Interviewer: The target is an AlpA family phage regulatory protein from Hyphomicrobiales.

Target sequence: MSKSVNSIKSLISIREVCSITSFSRSTLWKKVKEGAFPKPVSLSDDGIRKAFVSDEVQAWIDDRISLRDQSEAH

Starting minibinder: SMNILEILKLRADEGATIDELIEMFQKWIYDQVVGRKALTPDQLDNYMYNFFTVLGDRFPAFDGDEAKKSELDAFKLEMERKILQ

This is the structural model for those sequences.
């Protein structure tokens, strides 16, 4: 084992992402495919279990908020 | 051993239609949920997500097929209700 860890990433499920963003399942899939949302990581060797990196989802949300705030600054 | 998603990819490569793949996938999920009681809600979400990828990679028209996506979303909700009963 064996790695030094400076910070620990949190992983959140597809269900959690949909709850946080209010995306439907199909909307989430489409946004990932289009490159408009962070890609998930695979948690299993067969690639079936997917999860999202919490910091990346938060950064996406922060970017949406920033865009809104920029449009209001005028 | 080959999982359901790999089986579906092979059937698509052999010429199965999108409707045939949806039918095969839905039957498999139904058996896992009702017959074997073997899936959690998170596992169901993962299989649904991955199945969308199988379809999107092989059937370009799926990307814009909101009716099929709605059908699959409704199927997922039905299966989730059965898991939670």

Designer: All the structures and outcomes here are computed predictions, not experimental measurements.

Interviewer: Is the F62N variant a stronger or weaker binder than the starting design?

Designer: Weaker, by prediction. The binder's F62, in helix 4, rests against target W29, whereas asparagine finds no lasting contact. A small polar amide is probably a poor partner for that broad ring. The starting design stays.

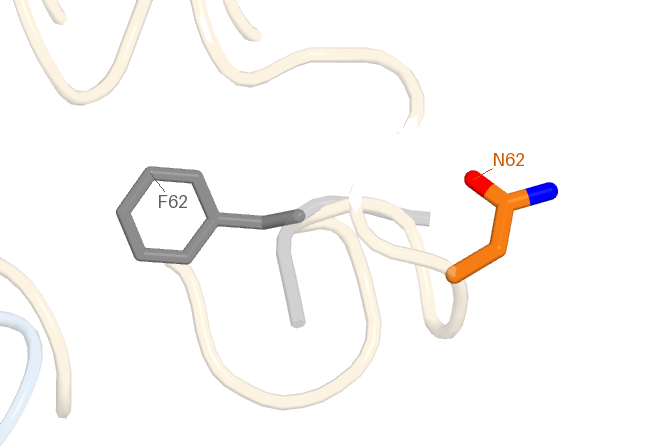
F62N with the old binder laid onto the new pose; close-ups show old side chains in gray, new ones in orange and any target residues in blue. These views use one predicted model apiece and draw its polar contacts as dashes; a bond that most other predictions lack is treated as absent in the text.

Interviewer: Claim: the F62I/D63V variant is a better binder than the starting design. Agree or disagree?

Designer: Agree, it is predicted to bind better. In helix 4, I62 keeps the contact with target W29. D63 lies only against target K33, while V63 also reaches W29 and K30. The branched nonpolar side chains seem to cover this patch well, though neither swap can be credited alone. Both are carried forward.

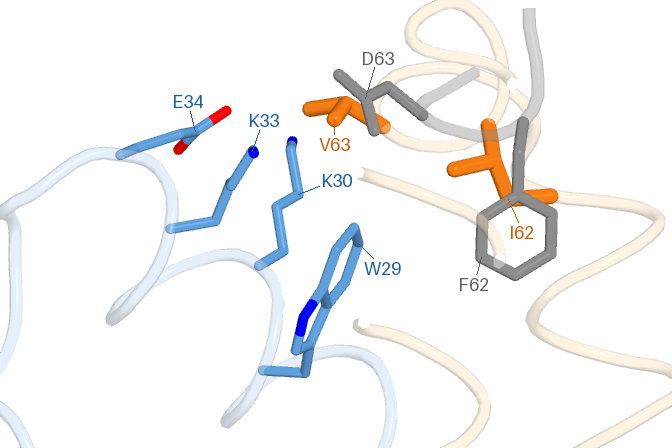
F62I/D63V with target W29, K30, K33 and E34.

Interviewer: Should I expect D45Y/Y49N to leave binding intact, or change it?

Designer: Expect a large change for the worse. In helix 3, D45 forms a salt bridge with target R25, and Y49 lies against target I14, W29, P40 and K50. The variant cannot be placed reliably, so its contacts are unknown. Losing the charge, the ring at 49, or both could be responsible.

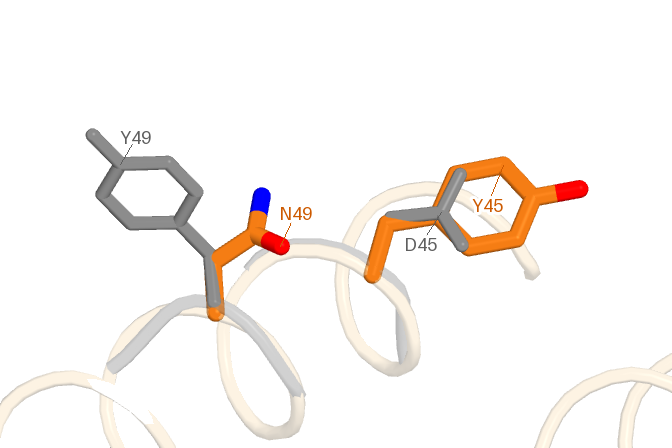
D45Y/Y49N, with the old binder laid onto the new pose.

Interviewer: Is the D42Q variant stronger or weaker than the best design so far?

Designer: Far weaker in the prediction, with no dependable binding arrangement. D42, in helix 3, only grazes target S13 and R15. Its negative charge may matter near that arginine, but such light contacts don't explain so large a loss.

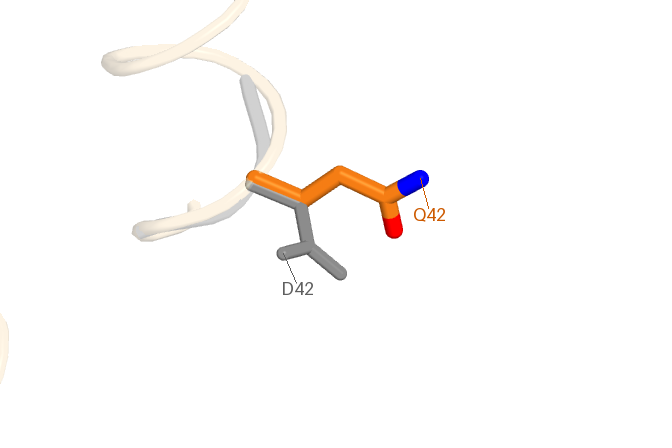
D42Q, with the old binder laid onto the new pose.

Interviewer: Claim: D73N makes a better binder. Agree or disagree?

Designer: Disagree; predicted binding is far worse. D73, in helix 5, hydrogen-bonds to target S24 and S26, including the backbone of S26. Asparagine is similar in size, but it is neutral and trades an acceptor oxygen for a donor group, which may spoil that network. The variant's position on the target is uncertain.

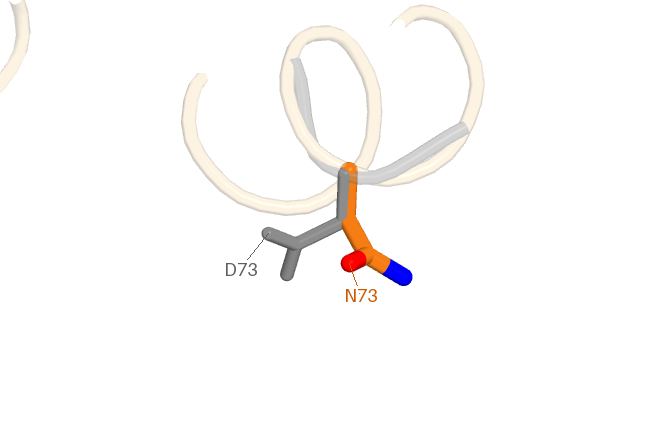
D73N, with the old binder laid onto the new pose.

Interviewer: Would L5N/N46V leave binding intact, or change it?

Designer: Change it, much for the worse, the prediction says. L5, in helix 1, touches I48 in a target loop, and N46, in helix 3, hydrogen-bonds to the backbone of target K50. No trustworthy complex emerges. Asparagine is less suited to nonpolar packing and valine's side chain cannot hydrogen-bond, so either could loosen the hold on this loop.

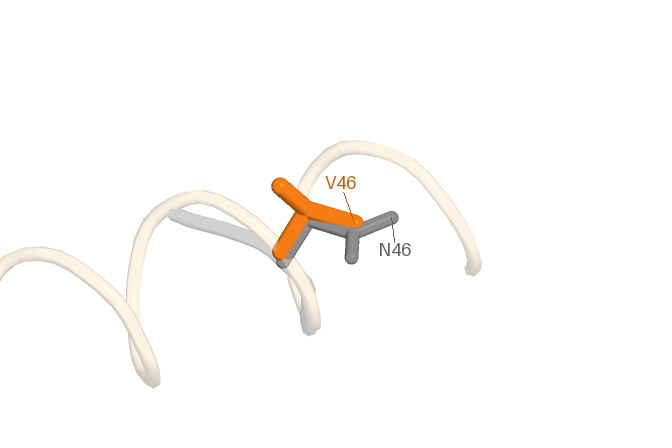
N46V, with the old binder laid onto the new pose.

Interviewer: Is the Y49F variant stronger or weaker than the best design so far?

Designer: Stronger, as modelled. This helix 3 ring keeps its contacts with target I14, W29, P40 and K50, and adds L28 and V32. Without the hydroxyl, it probably settles more comfortably into this largely nonpolar pocket. Nearby, binder N46 gains contact with target I48 and R49, although some packing against target R15 goes. Y49F joins F62I/D63V in the best design so far.

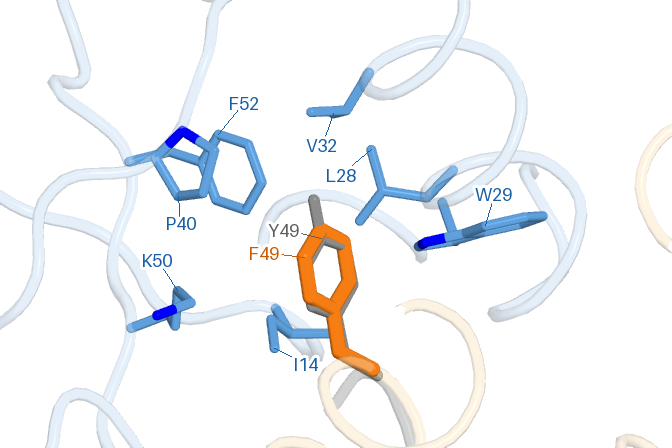
Y49F with target I14, L28, W29, V32, P40, K50 and F52.

Interviewer: Claim: N50S/A67K improves on that design. Agree or disagree?

Designer: Disagree; predicted binding is about equal. N50, in helix 3, hydrogen-bonds to the backbone of target I48, while the shorter serine merely brushes that loop. Position 67, in helix 5, has no lasting target contact either way. The hydrogen bond appears dispensable here, but neither swap is kept.

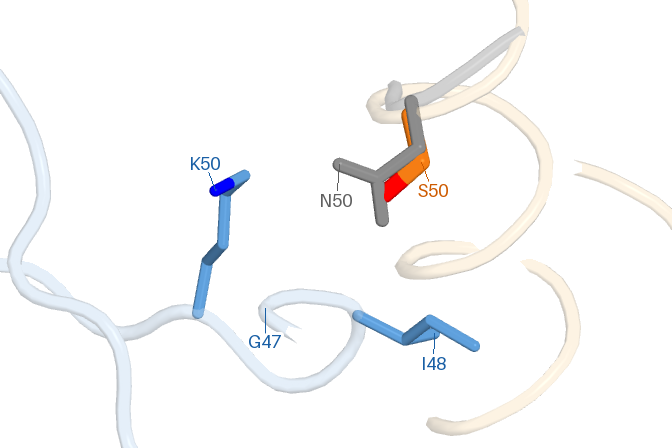
N50S with target G47, I48 and K50.

Interviewer: Should I expect F52W/I62W to leave binding intact, or change it?

Designer: Expect a change for the worse. In binder helix 3, W52 keeps the phenylalanine's contacts with target S26 and W29 and adds R25, while W62, in helix 4, still meets W29. Binder F49 loses touch with target K50. The larger rings may crowd the area, though the contacts give no clear cause.

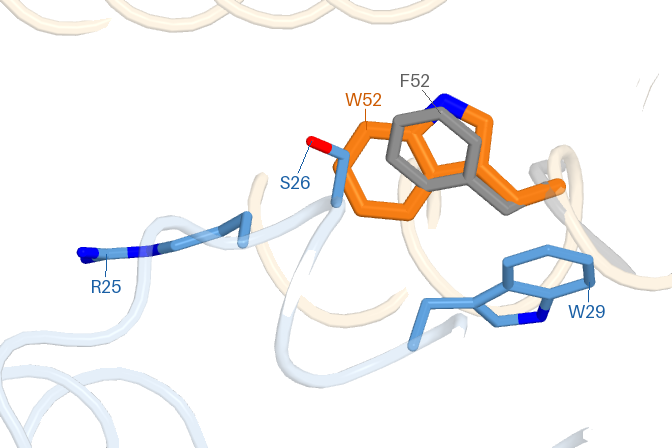
F52W with target R25, S26 and W29.

Interviewer: Is the N50L/T53W variant stronger or weaker than the best design so far?

Designer: Far weaker, by prediction. These helix 3 swaps remove hydrogen bonds from N50 to the target's I48 backbone and from T53 to target W29. Instead, leucine touches target I48 and K50, and tryptophan spreads across W29, V32, K33, P40 and K50. Broader contact need not mean a better fit. Since the N50S variant tolerates losing its bond, I suspect the added bulk or the lost T53 bond, but neither is isolated.

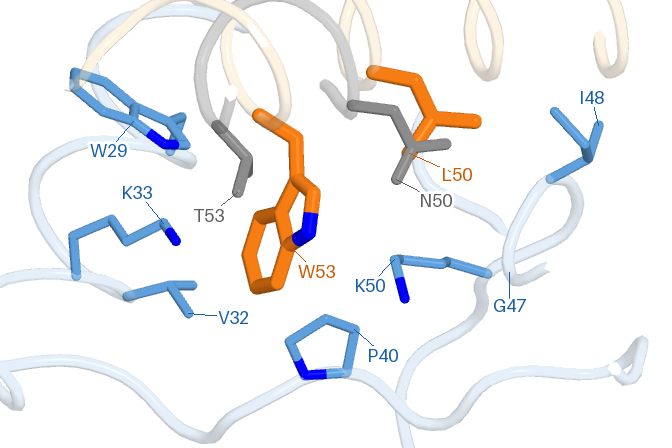
N50L/T53W with target W29, V32, K33, P40, G47, I48 and K50.

Interviewer: Claim: the N3I/Y47F variant is a better binder. Agree or disagree?

Designer: Disagree; it's modelled as about equal. In helix 3, F47 leans on target I48 as tyrosine does, suggesting the hydroxyl adds little. Position 3, in a binder loop, loses its contact with I48, while binder M2 picks one up and may compensate. The swaps are not carried forward.

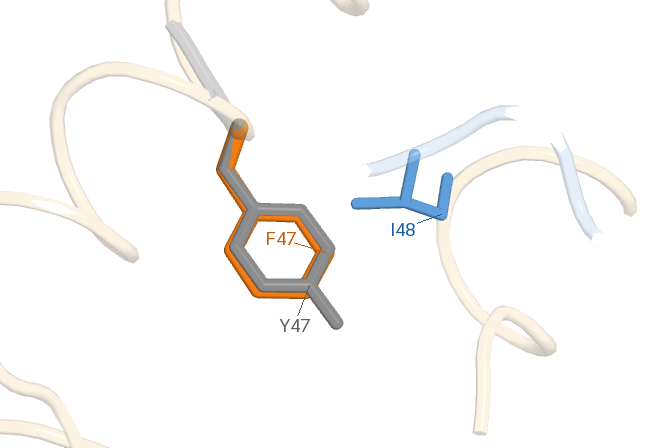
Y47F with target I48.

Interviewer: Would P41Q/N46W leave binding intact, or change it?

Designer: Change it, with a large predicted loss. Both sit in helix 3. P41 hardly reaches target R15, but N46 nestles against target I48 and R49 and bonds to the K50 backbone. Tryptophan may be too bulky for that role. The new placement is unreliable, and replacing proline could also contribute.

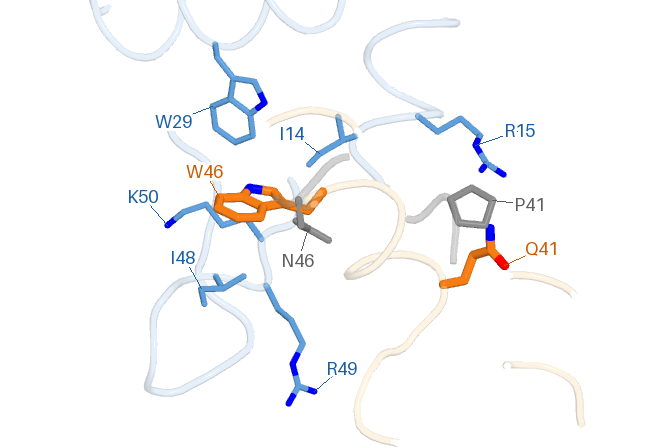
P41Q/N46W with target I14, R15, W29, I48, R49 and K50.

Interviewer: Is the D45I/V63T variant stronger or weaker than the best design so far?

Designer: Much weaker, as computed, and without a credible docking position. Isoleucine cannot replace the salt bridge from D45, in helix 3, to target R25. In helix 4, threonine puts a hydroxyl where V63 lies against target W29, K30 and E34. Both variants that replace D45 fare badly, but each carries another swap.

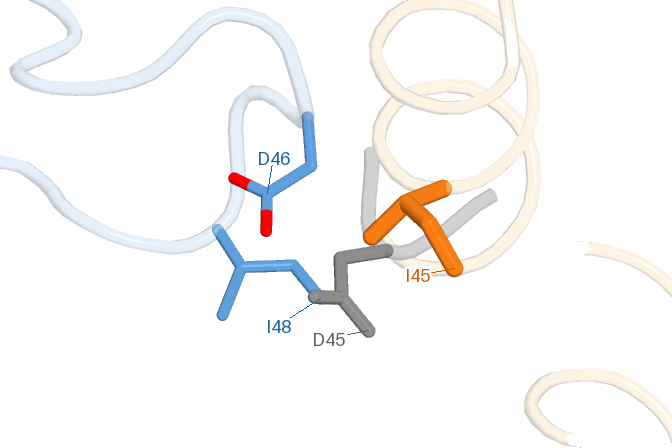
D45I with target D46 and I48, the old binder laid onto the new pose.

Interviewer: Claim: K69N/D73T makes a better binder. Agree or disagree?

Designer: Disagree; it is predicted to bind far worse, and its contacts are uncertain. In helix 5, K69 touches target S26 and sits near the like-charged target K30, so removing its charge might ease repulsion. But threonine is unlikely to reproduce the bonds from D73 to target S24 and S26. That reading fits the result for D73N alone.

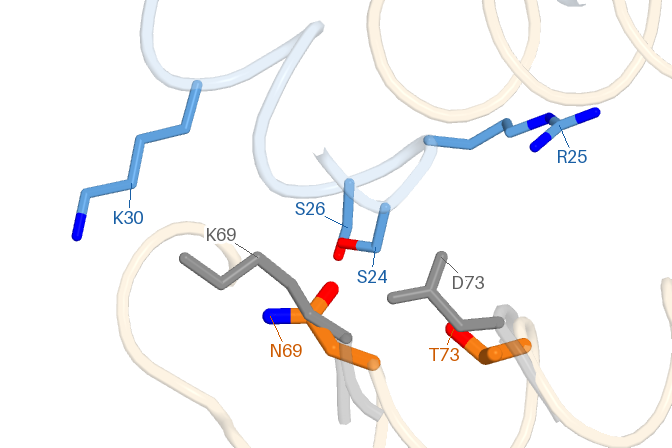
K69N/D73T with target S24, R25, S26 and K30.

Interviewer: Should I expect F49E to leave binding intact, or change it?

Designer: Expect it to become far worse. F49, in helix 3, fills the pocket lined by target I14, L28, W29, V32 and P40. Glutamate removes the ring and would bury a charge among nonpolar groups, which probably explains why no convincing complex appears.

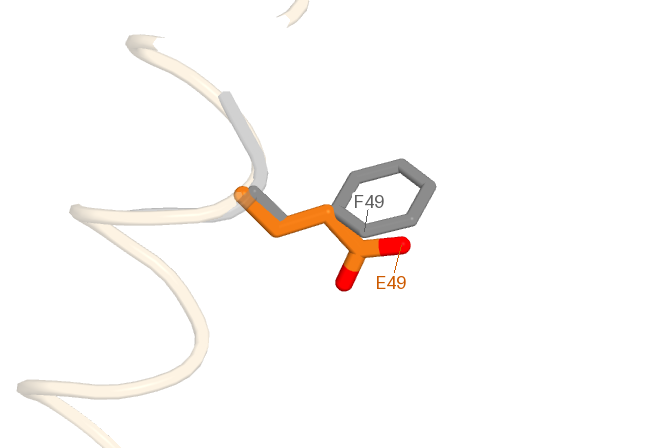
F49E, with the old binder laid onto the new pose.

Interviewer: Is the E66D variant stronger or weaker than the best design so far?

Designer: Neither, it is predicted to be about on par. E66, in helix 5, only skims target K30. The shorter aspartate keeps the charge and makes no persistent contact, so little seems to be at stake. E66 stays.

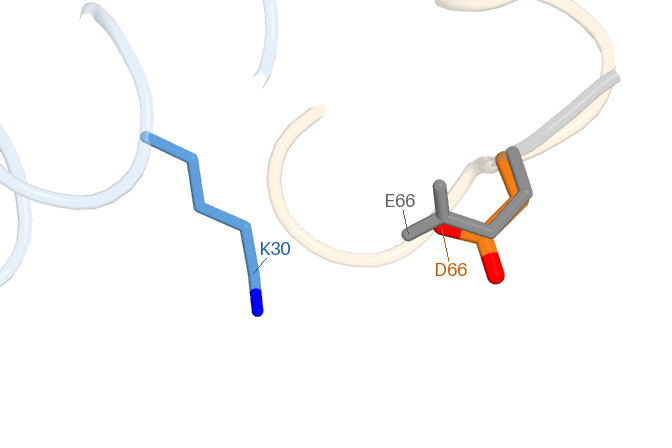
E66D with target K30.

Interviewer: Claim: the F52Y variant is a better binder. Agree or disagree?

Designer: Disagree; it's about equal in the prediction. In binder helix 3, tyrosine preserves the ring's contacts with target S26 and W29 and also reaches R25. There seems to be room for the hydroxyl but no clear benefit, so phenylalanine stays.

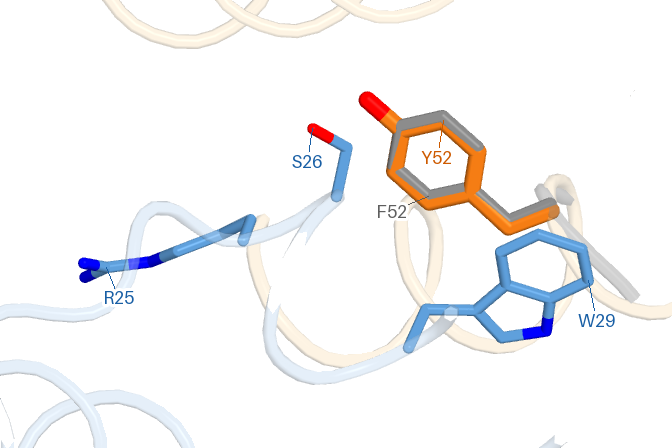
F52Y with target R25, S26 and W29.

Interviewer: Which design is best overall?

Designer: The one carrying Y49F/F62I/D63V. It is predicted to bind far better than the start, and its interface is modelled with confidence.

Final sequence: SMNILEILKLRADEGATIDELIEMFQKWIYDQVVGRKALTPDQLDNYMFNFFTVLGDRFPAIVGDEAKKSELDAFKLEMERKILQ

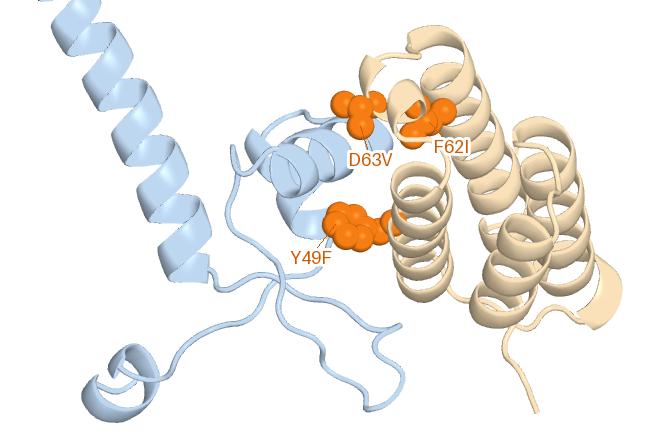
The whole final complex, with the target pale blue, the binder pale orange and side chains that differ from the start as orange spheres.

Interviewer: What does this target want from a binder?

Designer: The predictions favor nonpolar packing around target W29. That means phenylalanine at binder position 49 for the neighboring pocket, phenylalanine or tyrosine at 52, and isoleucine and valine together at 62 and 63.

Around that patch, they favor specific polar side chains. Single swaps support aspartate at 73, facing target S24 and S26, and at 42, where the reason is less clear. Paired swaps suggest keeping binder D45 for target R25, N46 for the target's K50 backbone, T53 for target W29, and L5 for target I48.

Binder positions 3, 47, 50, 66 and 67 appear to tolerate some change. The predictions argue against putting glutamate at 49 or asparagine at 62, neutralizing those aspartates, and crowding the interface with tryptophans.